Mutating a minibinder against Cmr5

The target is the CRISPR type III-B/RAMP module-associated protein Cmr5, from the Terrabacteria group.

Target sequence: MRKYSRDEFSDALQIVTSTINKCEKIQPKFAVGTSQYTLLKNRIKAMYISKALITEDYEIKQYSEEELIDALKPVSSLISKCETGQRKHKVEAPQYKRFQKMIDAMDIAKSLITDELSRRDDFYGNDS

Starting binder: SPAQEEAKEILRRIRRAIRTVKAAADAAGDTEAGKALTEILSELEMLYVLVRTDDDPPDDDDQ

Structure prediction before any mutation:
Amino acid sequence: MRKYSRDEFSDALQIVTSTINKCEKIQPKFAVGTSQYTLLKNRIKAMYISKALITEDYEIKQYSEEELIDALKPVSSLISKCETGQRKHKVEAPQYKRFQKMIDAMDIAKSLITDELSRRDDFYGNDS
Amino acid sequence: SPAQEEAKEILRRIRRAIRTVKAAADAAGDTEAGKALTEILSELEMLYVLVRTDDDPPDDDDQ
């Protein structure tokens, strides 16, 4: 039924919020139209969607199904990049643990986005 | 690209300098400075992950 503890949600919220703050500070350094600007824009949006889901914020209703699907790519990209980064370090190293915290938070975000998409499909009531 | 390779080289130099200061702190028994410098290295790696595009090479960290 419940996949994650309250502590895991709290940790994920902290990571997502920190990621928003970092990305929002960095993004203005890149010109609109650059790949870095677009990457950060999409990452920030996916993090706000994740935050809304973690906090059960009604604002999740403002995002379309397409926007939720699109958010899976920035989330999966972070997981992949962090998995690559952590392999350079021993499991006991602070760097490995930091990457693992990001991976764990993004796994929760991915799960919550997927669950919300399933709820919207179930809500339409398939009489077909 | 030449610009991406230059940025990677600058990043390697920064990390090498921080590691040098950390090694000195460790040798002096300054555990708080050593811990803080490890945290800075970890943060730098995370920031690179957040800003690199899928086309940019992964961070390769010379020892």
């Amino acid at each position: 039924m419940r996949k994650y503890s309250r502590d895991e949600f709290s940790d994920a919220l902290q990571i997502v919020t920190s990621t928003i703050n970092k990305c929002e500070k960095i993004q203005p350094k890149f010109a609109v139209g650059t790949s870095q600007y677009t990457l950060l824009k999409n990452r920030i949006k996916a993090m706000y969607i994740s935050k809304a889901l973690i906090t059960e914020d009604y604002e999740i209703k403002q995002y379309s199904e397409e926007e939720l699907i699109d958010a899976l790519k920035p989330v999966s990209s972070l997981i992949s990049k962090c998995e690559t980064g952590q392999r350079k370090h021993k499991v006991e190293a602070p760097q490995y643990k930091r990457f693992q915290k990001m991976i764990d938070a993004m796994d929760i975000a991915k799960s919550l986005i997927t669950d919300e998409l399933s709820r919207r499909d179930d809500f339409y009531g398939n009489d077909s | 690209s030449p610009a991406q390779e230059e940025a990677k080289e600058i990043l390697r130099r920064i990390r090498r300098a921080i590691r040098t200061v950390k090694a000195a702190a460790d040798a002096a028994g300054d555990t708080e400075a050593g811990k803080a410098l490890t945290e800075i290295l970890s943060e730098l790696e995370m920031l690179y992950v957040l800003v690199r595009t899928d086309d940019d090479p992964p961070d390769d960290d010379d020892q």

Nothing here is measured in a lab: all structures and outcomes are computed predictions.

Trial 1. With the starting binder as the reference, what does Ser42Ala/Thr53Gly/Asp59Glu do? Result: Predicted binding is about the same, and the reference stays. In the binder's second helix, Ala42 adds packing on target Pro94 and Arg98. The binder's tail loses its packing on target Ser35 and Gln36 and a backbone hydrogen bond to Lys88, so gains and losses may cancel.

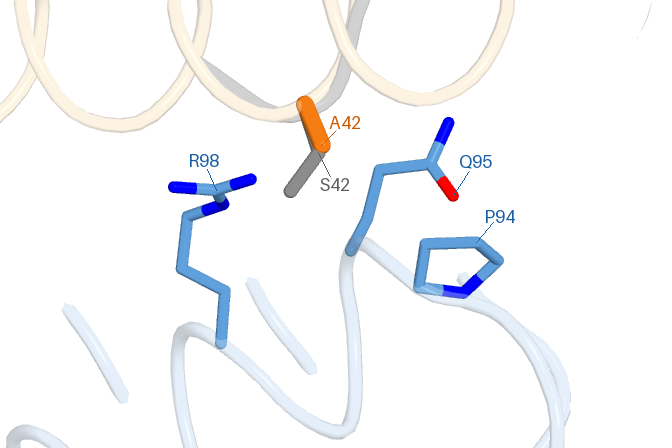
Ser42Ala beside target Pro94, Gln95 and Arg98, with the old side chain gray, the new one orange and target residues blue. Throughout, dashed lines are the polar contacts of just the one model drawn; the text follows the consensus of the predictions, so the two can differ.

Trial 2. How does Glu45Asp/Arg52His/Asp54Arg/Asp60Thr fare? Result: The modelled interaction gets weaker. The binder's shorter Asp45 loses the hydrogen bond to target His89. In the tail, His52 stops packing on target Lys81, and Arg54 replaces a salt-bridge partner of that lysine with a like charge. Any of these could contribute.

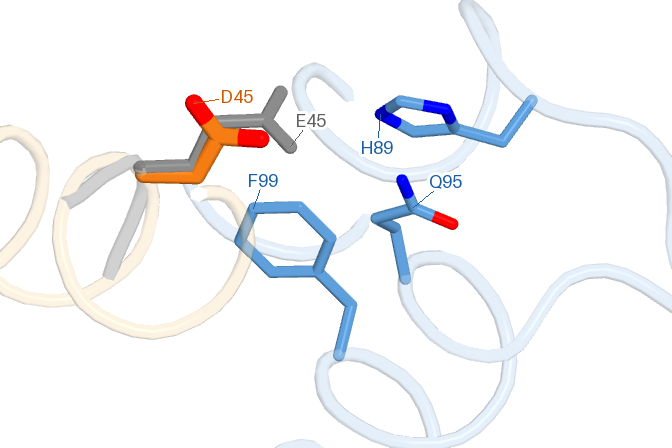
Glu45Asp with target His89, Gln95 and Phe99.

Trial 3. What happens with Ser42Tyr alone? Result: The design is predicted to bind better and becomes the reference. Serine packs only on target Gln95, whereas tyrosine also reaches Arg98 and Phe99. Its broad ring plausibly suits those flat side chains, although shifts elsewhere may matter too, including a new salt bridge from binder Glu39 to target Arg98.

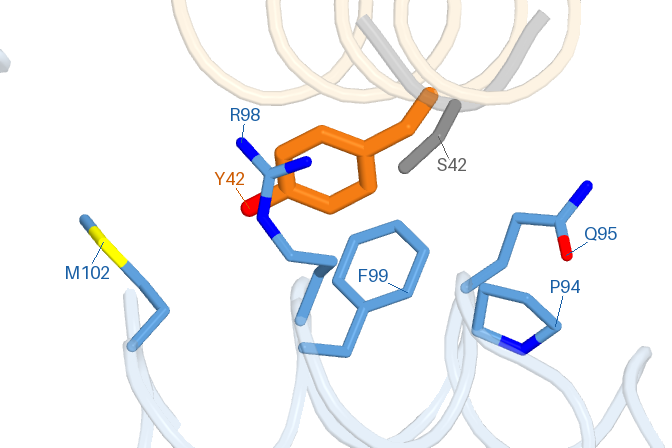
Ser42Tyr with target Pro94, Gln95, Arg98, Phe99 and Met102.

Trial 4. What follows from Ile10Glu/Arg16Glu/Ala25Arg, in the binder's first helix? Result: The modelled interface improves greatly, and these mutations carry forward. Their own contacts hardly explain it: Glu10 grazes target Phe30, Arg25 grazes target Gln95, and Glu16 has no lasting partner. However, binder Gln4 now packs on target Thr34 and hydrogen-bonds to the side chain and backbone of Ser35, suggesting that the helix settles differently.

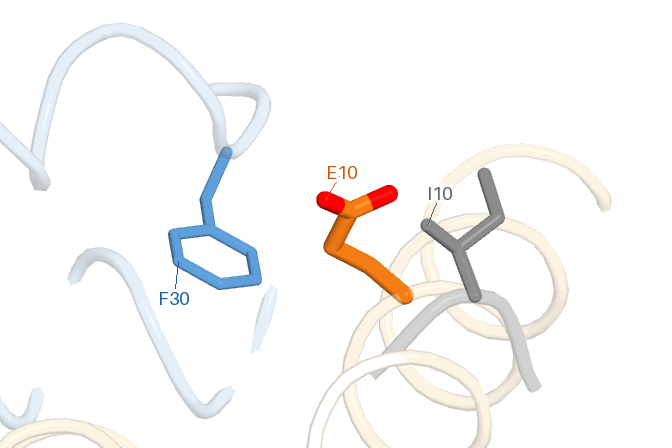
Ile10Glu near target Phe30, with the old binder laid onto the new pose.

Trial 5. How does Gln4Glu/Tyr42Glu/Val51Phe compare? Result: It underperforms badly in silico. Binder Glu4, lacking glutamine's amide donor, loses the hydrogen bonds to target Ser35 and Gln36. Binder Glu42 forms a salt bridge with target Arg98 but leaves Phe99, while Phe51, ending the second helix, trades target Leu40 for Lys29. The blame cannot be divided among them.

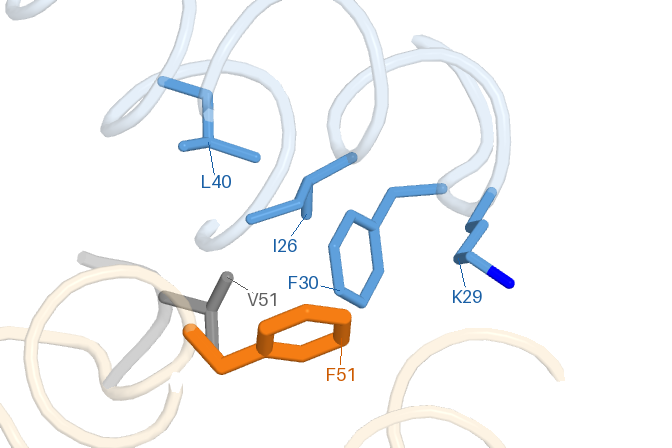
Val51Phe with target Ile26, Lys29, Phe30 and Leu40.

Trial 6. What does Arg52Lys do at the start of the tail? Result: The design is predicted to bind worse. Lysine preserves the positive charge and the backbone hydrogen bond to target Lys81, but no longer packs against that residue. Arginine's length or flat end group may therefore offer something beyond charge.

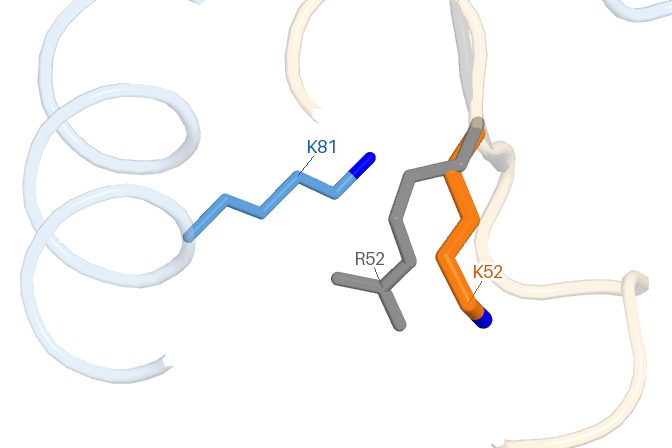
Arg52Lys beside target Lys81.

Trial 7. What is the effect of Ile40Leu/Pro58Glu/Asp59Glu/Asp61Glu? Result: The modelled interaction gets stronger, making this the reference. Where proline only brushes target Lys88, binder Glu58 forms a salt bridge, and Glu59 retains the one aspartate makes. Binder Leu40 and Glu61 have no persistent contacts. Another acid beside the lysine is a plausible cause, though it is not tested alone.

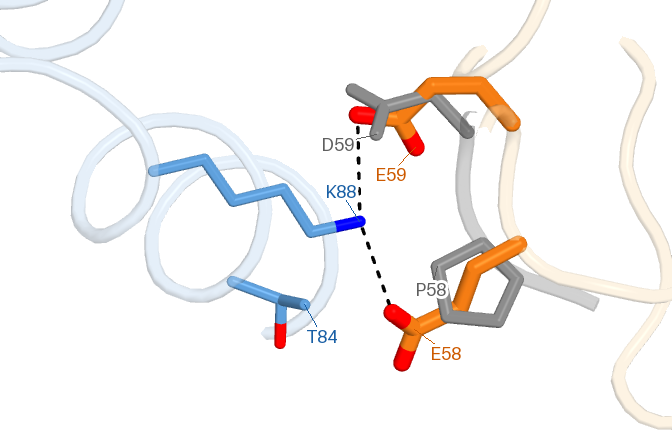
Asp59Glu and Pro58Glu with target Thr84 and Lys88.

Trial 8. How does the tail mutation Asp56Asn fare? Result: The modelled interface deteriorates. Aspartate hydrogen-bonds to target Gln36, and the similarly sized but neutral asparagine does not. Binder Glu59 and Asp60 also lose their salt bridges to target Lys88, and binder Gln4 loses a hydrogen bond to target Ser35. The charged Asp56 may help position the whole tail.

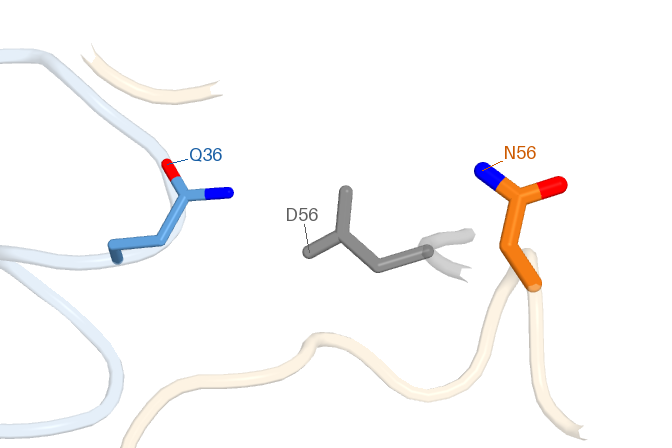
Asp56Asn near target Gln36.

Trial 9. What comes of Glu45Tyr/Val49Tyr/Arg52Asp? Result: The design underperforms in silico. Both new tyrosines pack on target Phe99, and binder Asp52 gains a salt bridge with target Lys81. Yet the hydrogen bonds from binder position 45 to target His89 and from the backbone of 49 to target Arg43 disappear. The new contacts apparently fail to make up for those displaced.

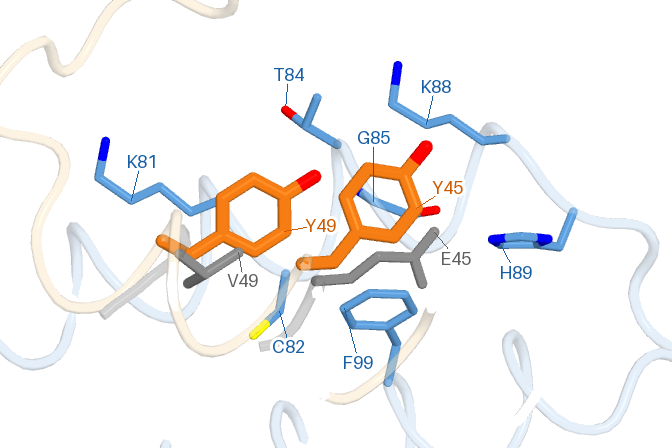
Val49Tyr and Glu45Tyr among target residues including Lys81, Gly85, Lys88, His89 and Phe99.

Trial 10. What does Ala7Phe do in the first helix? Result: The modelled interaction gets much weaker. Alanine fits against target Phe30 and Thr34, while phenylalanine meets Phe30 and Gln36, and binder Gln4 loses its hold on target Thr34 and Ser35. The ring probably needs too much room and pushes the start of the helix out of place.

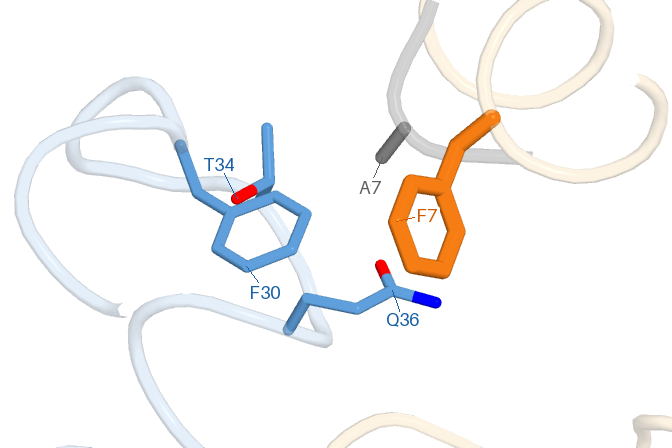
Ala7Phe with target Phe30, Thr34 and Gln36.

Trial 11. How does Tyr42Ala/Val51Ala/Arg52Thr/Glu58Asp compare? Result: It is predicted to bind worse. Binder Ala42 no longer reaches target Phe99, and Ala51 gives up target Ile26 and Leu40. Binder Thr52 hydrogen-bonds to target Lys81, but binder Asp54 loses its salt bridge there, while Asp58 still pairs with target Lys88. Reduced packing or the rearranged tail could be responsible.

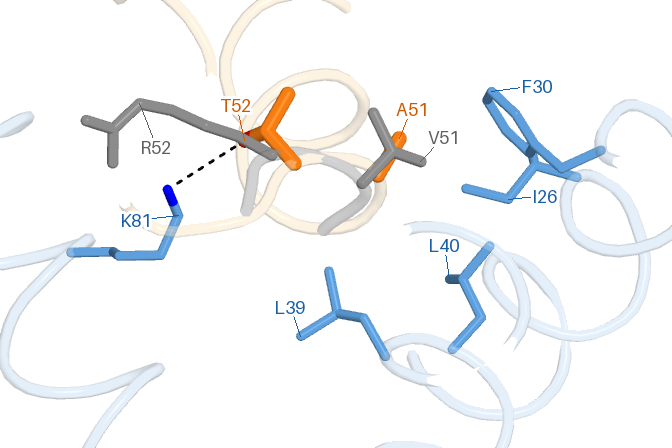
Val51Ala and Arg52Thr with target Ile26, Phe30, Leu39, Leu40 and Lys81.

Trial 12. What happens with Ala7Gln/Val51Phe/Thr53Lys/Glu58Asp? Result: The modelled interface deteriorates sharply. Binder Phe51, Lys53 and Asp58 lose touch with target Leu40, Ser35 and Lys88, respectively. Although binder Gln7 hydrogen-bonds to target Gln36, Gln4 again comes away from target Thr34 and Ser35. As with Ala7Phe, crowding at position 7 may be part of the cause.

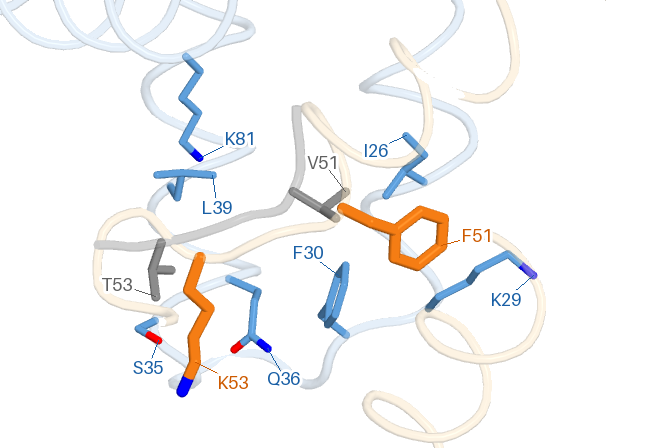
Val51Phe and Thr53Lys among target residues including Ile26, Lys29, Phe30, Ser35 and Gln36.

Trial 13. What follows from Val49Ser/Val51Leu/Arg52Tyr? Result: The design is predicted to bind far worse. Binder Ser49 loses the backbone hydrogen bond to target Arg43, though Leu51 keeps valine's partners and Tyr52 packs on target Lys81. These modest local changes do not readily explain the drop. Binder Glu10 and Leu11 also stop packing on target Phe30, hinting at a wider shift.

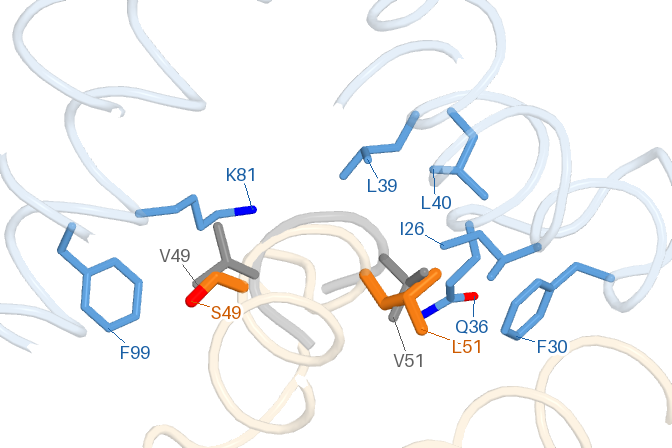
Val51Leu and Val49Ser among target residues including Ile26, Phe30, Leu40, Lys81 and Phe99.

Trial 14. How does Glu10Ile/Tyr42Ser/Val49Ala/Val51Ala fare? Result: It roughly matches the reference in silico and is not kept. Binder Ile10 replaces a salt bridge to target Lys29 with packing, while the alanines lose the hydrogen bond to target Arg43 and packing on Ile26 and Leu40. Binder Ser42 leaves target Phe99 but hydrogen-bonds to Arg98, perhaps compensating. Tyrosine appears dispensable in this combination.

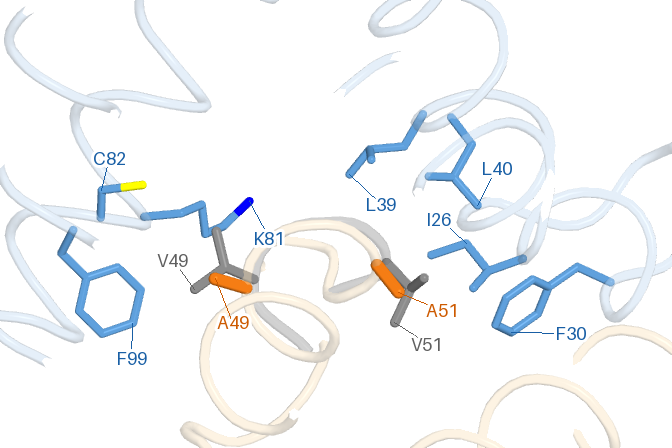
Val51Ala and Val49Ala among target residues including Ile26, Phe30, Leu40, Lys81 and Phe99.

Trial 15. What is the effect of Tyr42Ser/Glu43Lys/Val51Thr/Glu59Asp? Result: The modelled interaction is about as strong, so the reference stands. Reversing the charge at binder position 43 removes salt bridges to target Lys22 and Arg98, and Thr51 packs only on target Phe30. Binder Ser42 again hydrogen-bonds to target Arg98, and Asp59 still pairs with target Lys88. The lost contacts may be minor or offset.

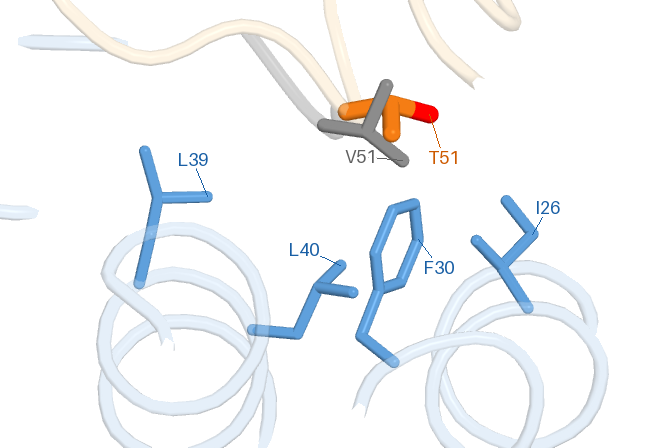
Val51Thr with target Ile26, Phe30, Leu39 and Leu40.

Trial 16. What does Asp30Gly do in the loop between the binder's helices? Result: Predicted binding is essentially unchanged, and the mutation is dropped. Neither residue makes lasting contact with the target, which probably explains why removing the charge and adding flexibility matter little.

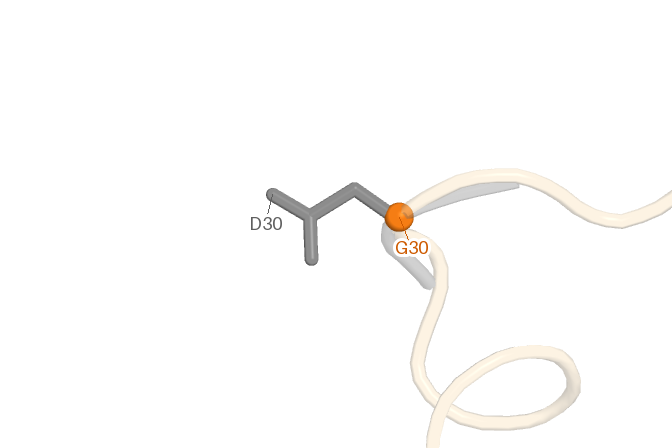
Asp30Gly, with no target residue close enough to draw.

Trial 17. What comes of Glu45Ala/Val49Met/Asp56Tyr? Result: The modelled interaction gets far weaker. Binder Met49 packs on target Lys81 and Cys82, but the mutated positions lose their hydrogen bonds to target His89, Arg43 and Gln36, respectively. Binder Gln4 also releases target Thr34 and Ser35. Added hydrophobic contact seems a poor substitute for this polar network.

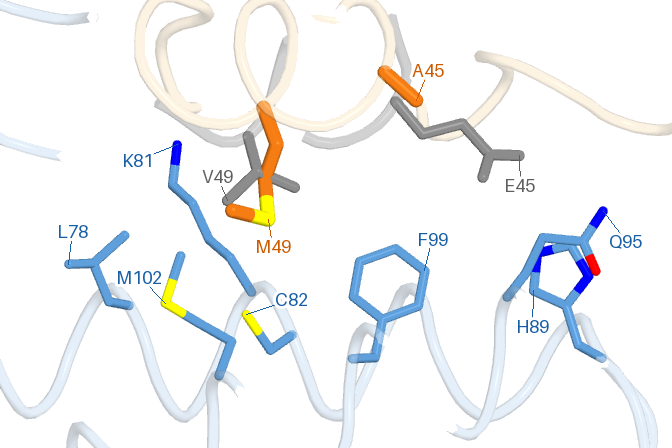
Val49Met and Glu45Ala among target residues including Lys81, Cys82, His89 and Phe99.

The best design is the reference from trial 7, which carries Ile10Glu/Arg16Glu/Ala25Arg/Ile40Leu/Ser42Tyr/Pro58Glu/Asp59Glu/Asp61Glu. It is predicted to bind far better than the start, and its interface is modelled with confidence.

Final binder: SPAQEEAKEELRRIREAIRTVKAARDAAGDTEAGKALTELLYELEMLYVLVRTDDDPEEDEDQ

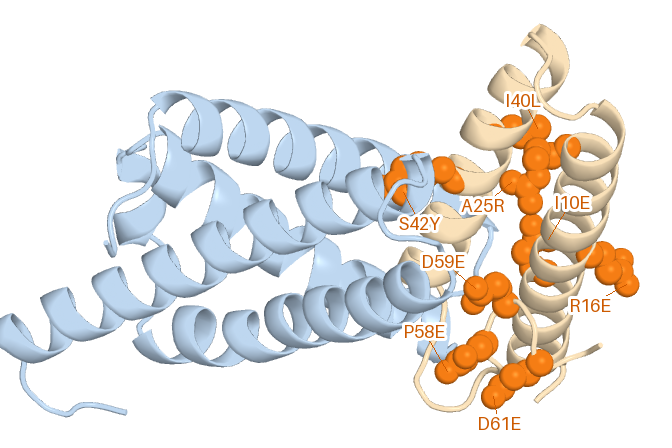
The final complex, with the target pale blue, the binder pale orange and side chains that differ from the start as orange spheres.

In the binder's first helix, the predictions favor Gln4 hydrogen-bonding to target Ser35 and Gln36, with a small Ala7 against target Phe30 and Thr34. In the second, the hydrophobic Met46, Leu47 and Leu50, never varied, cover target Phe99, Met102, Ile26, Lys22 and Cys23. Binder Tyr42 suits target Gln95, Arg98 and Phe99, although serine serves in some combinations. Binder Val51 fits target Ile26, Phe30 and Leu40, with alanine or threonine sometimes tolerated.

In the tail, the predictions favor Arg52 and an acidic Asp54 beside target Lys81, Asp56 at target Gln36, and acids at positions 58 to 60 around target Lys88. They argue against enlarging binder Ala7, neutralizing Asp56 or replacing Arg52. With less certainty, since these mutations occur only in combinations, they also disfavor larger residues at binder positions 49 and 51 and any loss of the hydrogen bond from binder Glu45 to target His89.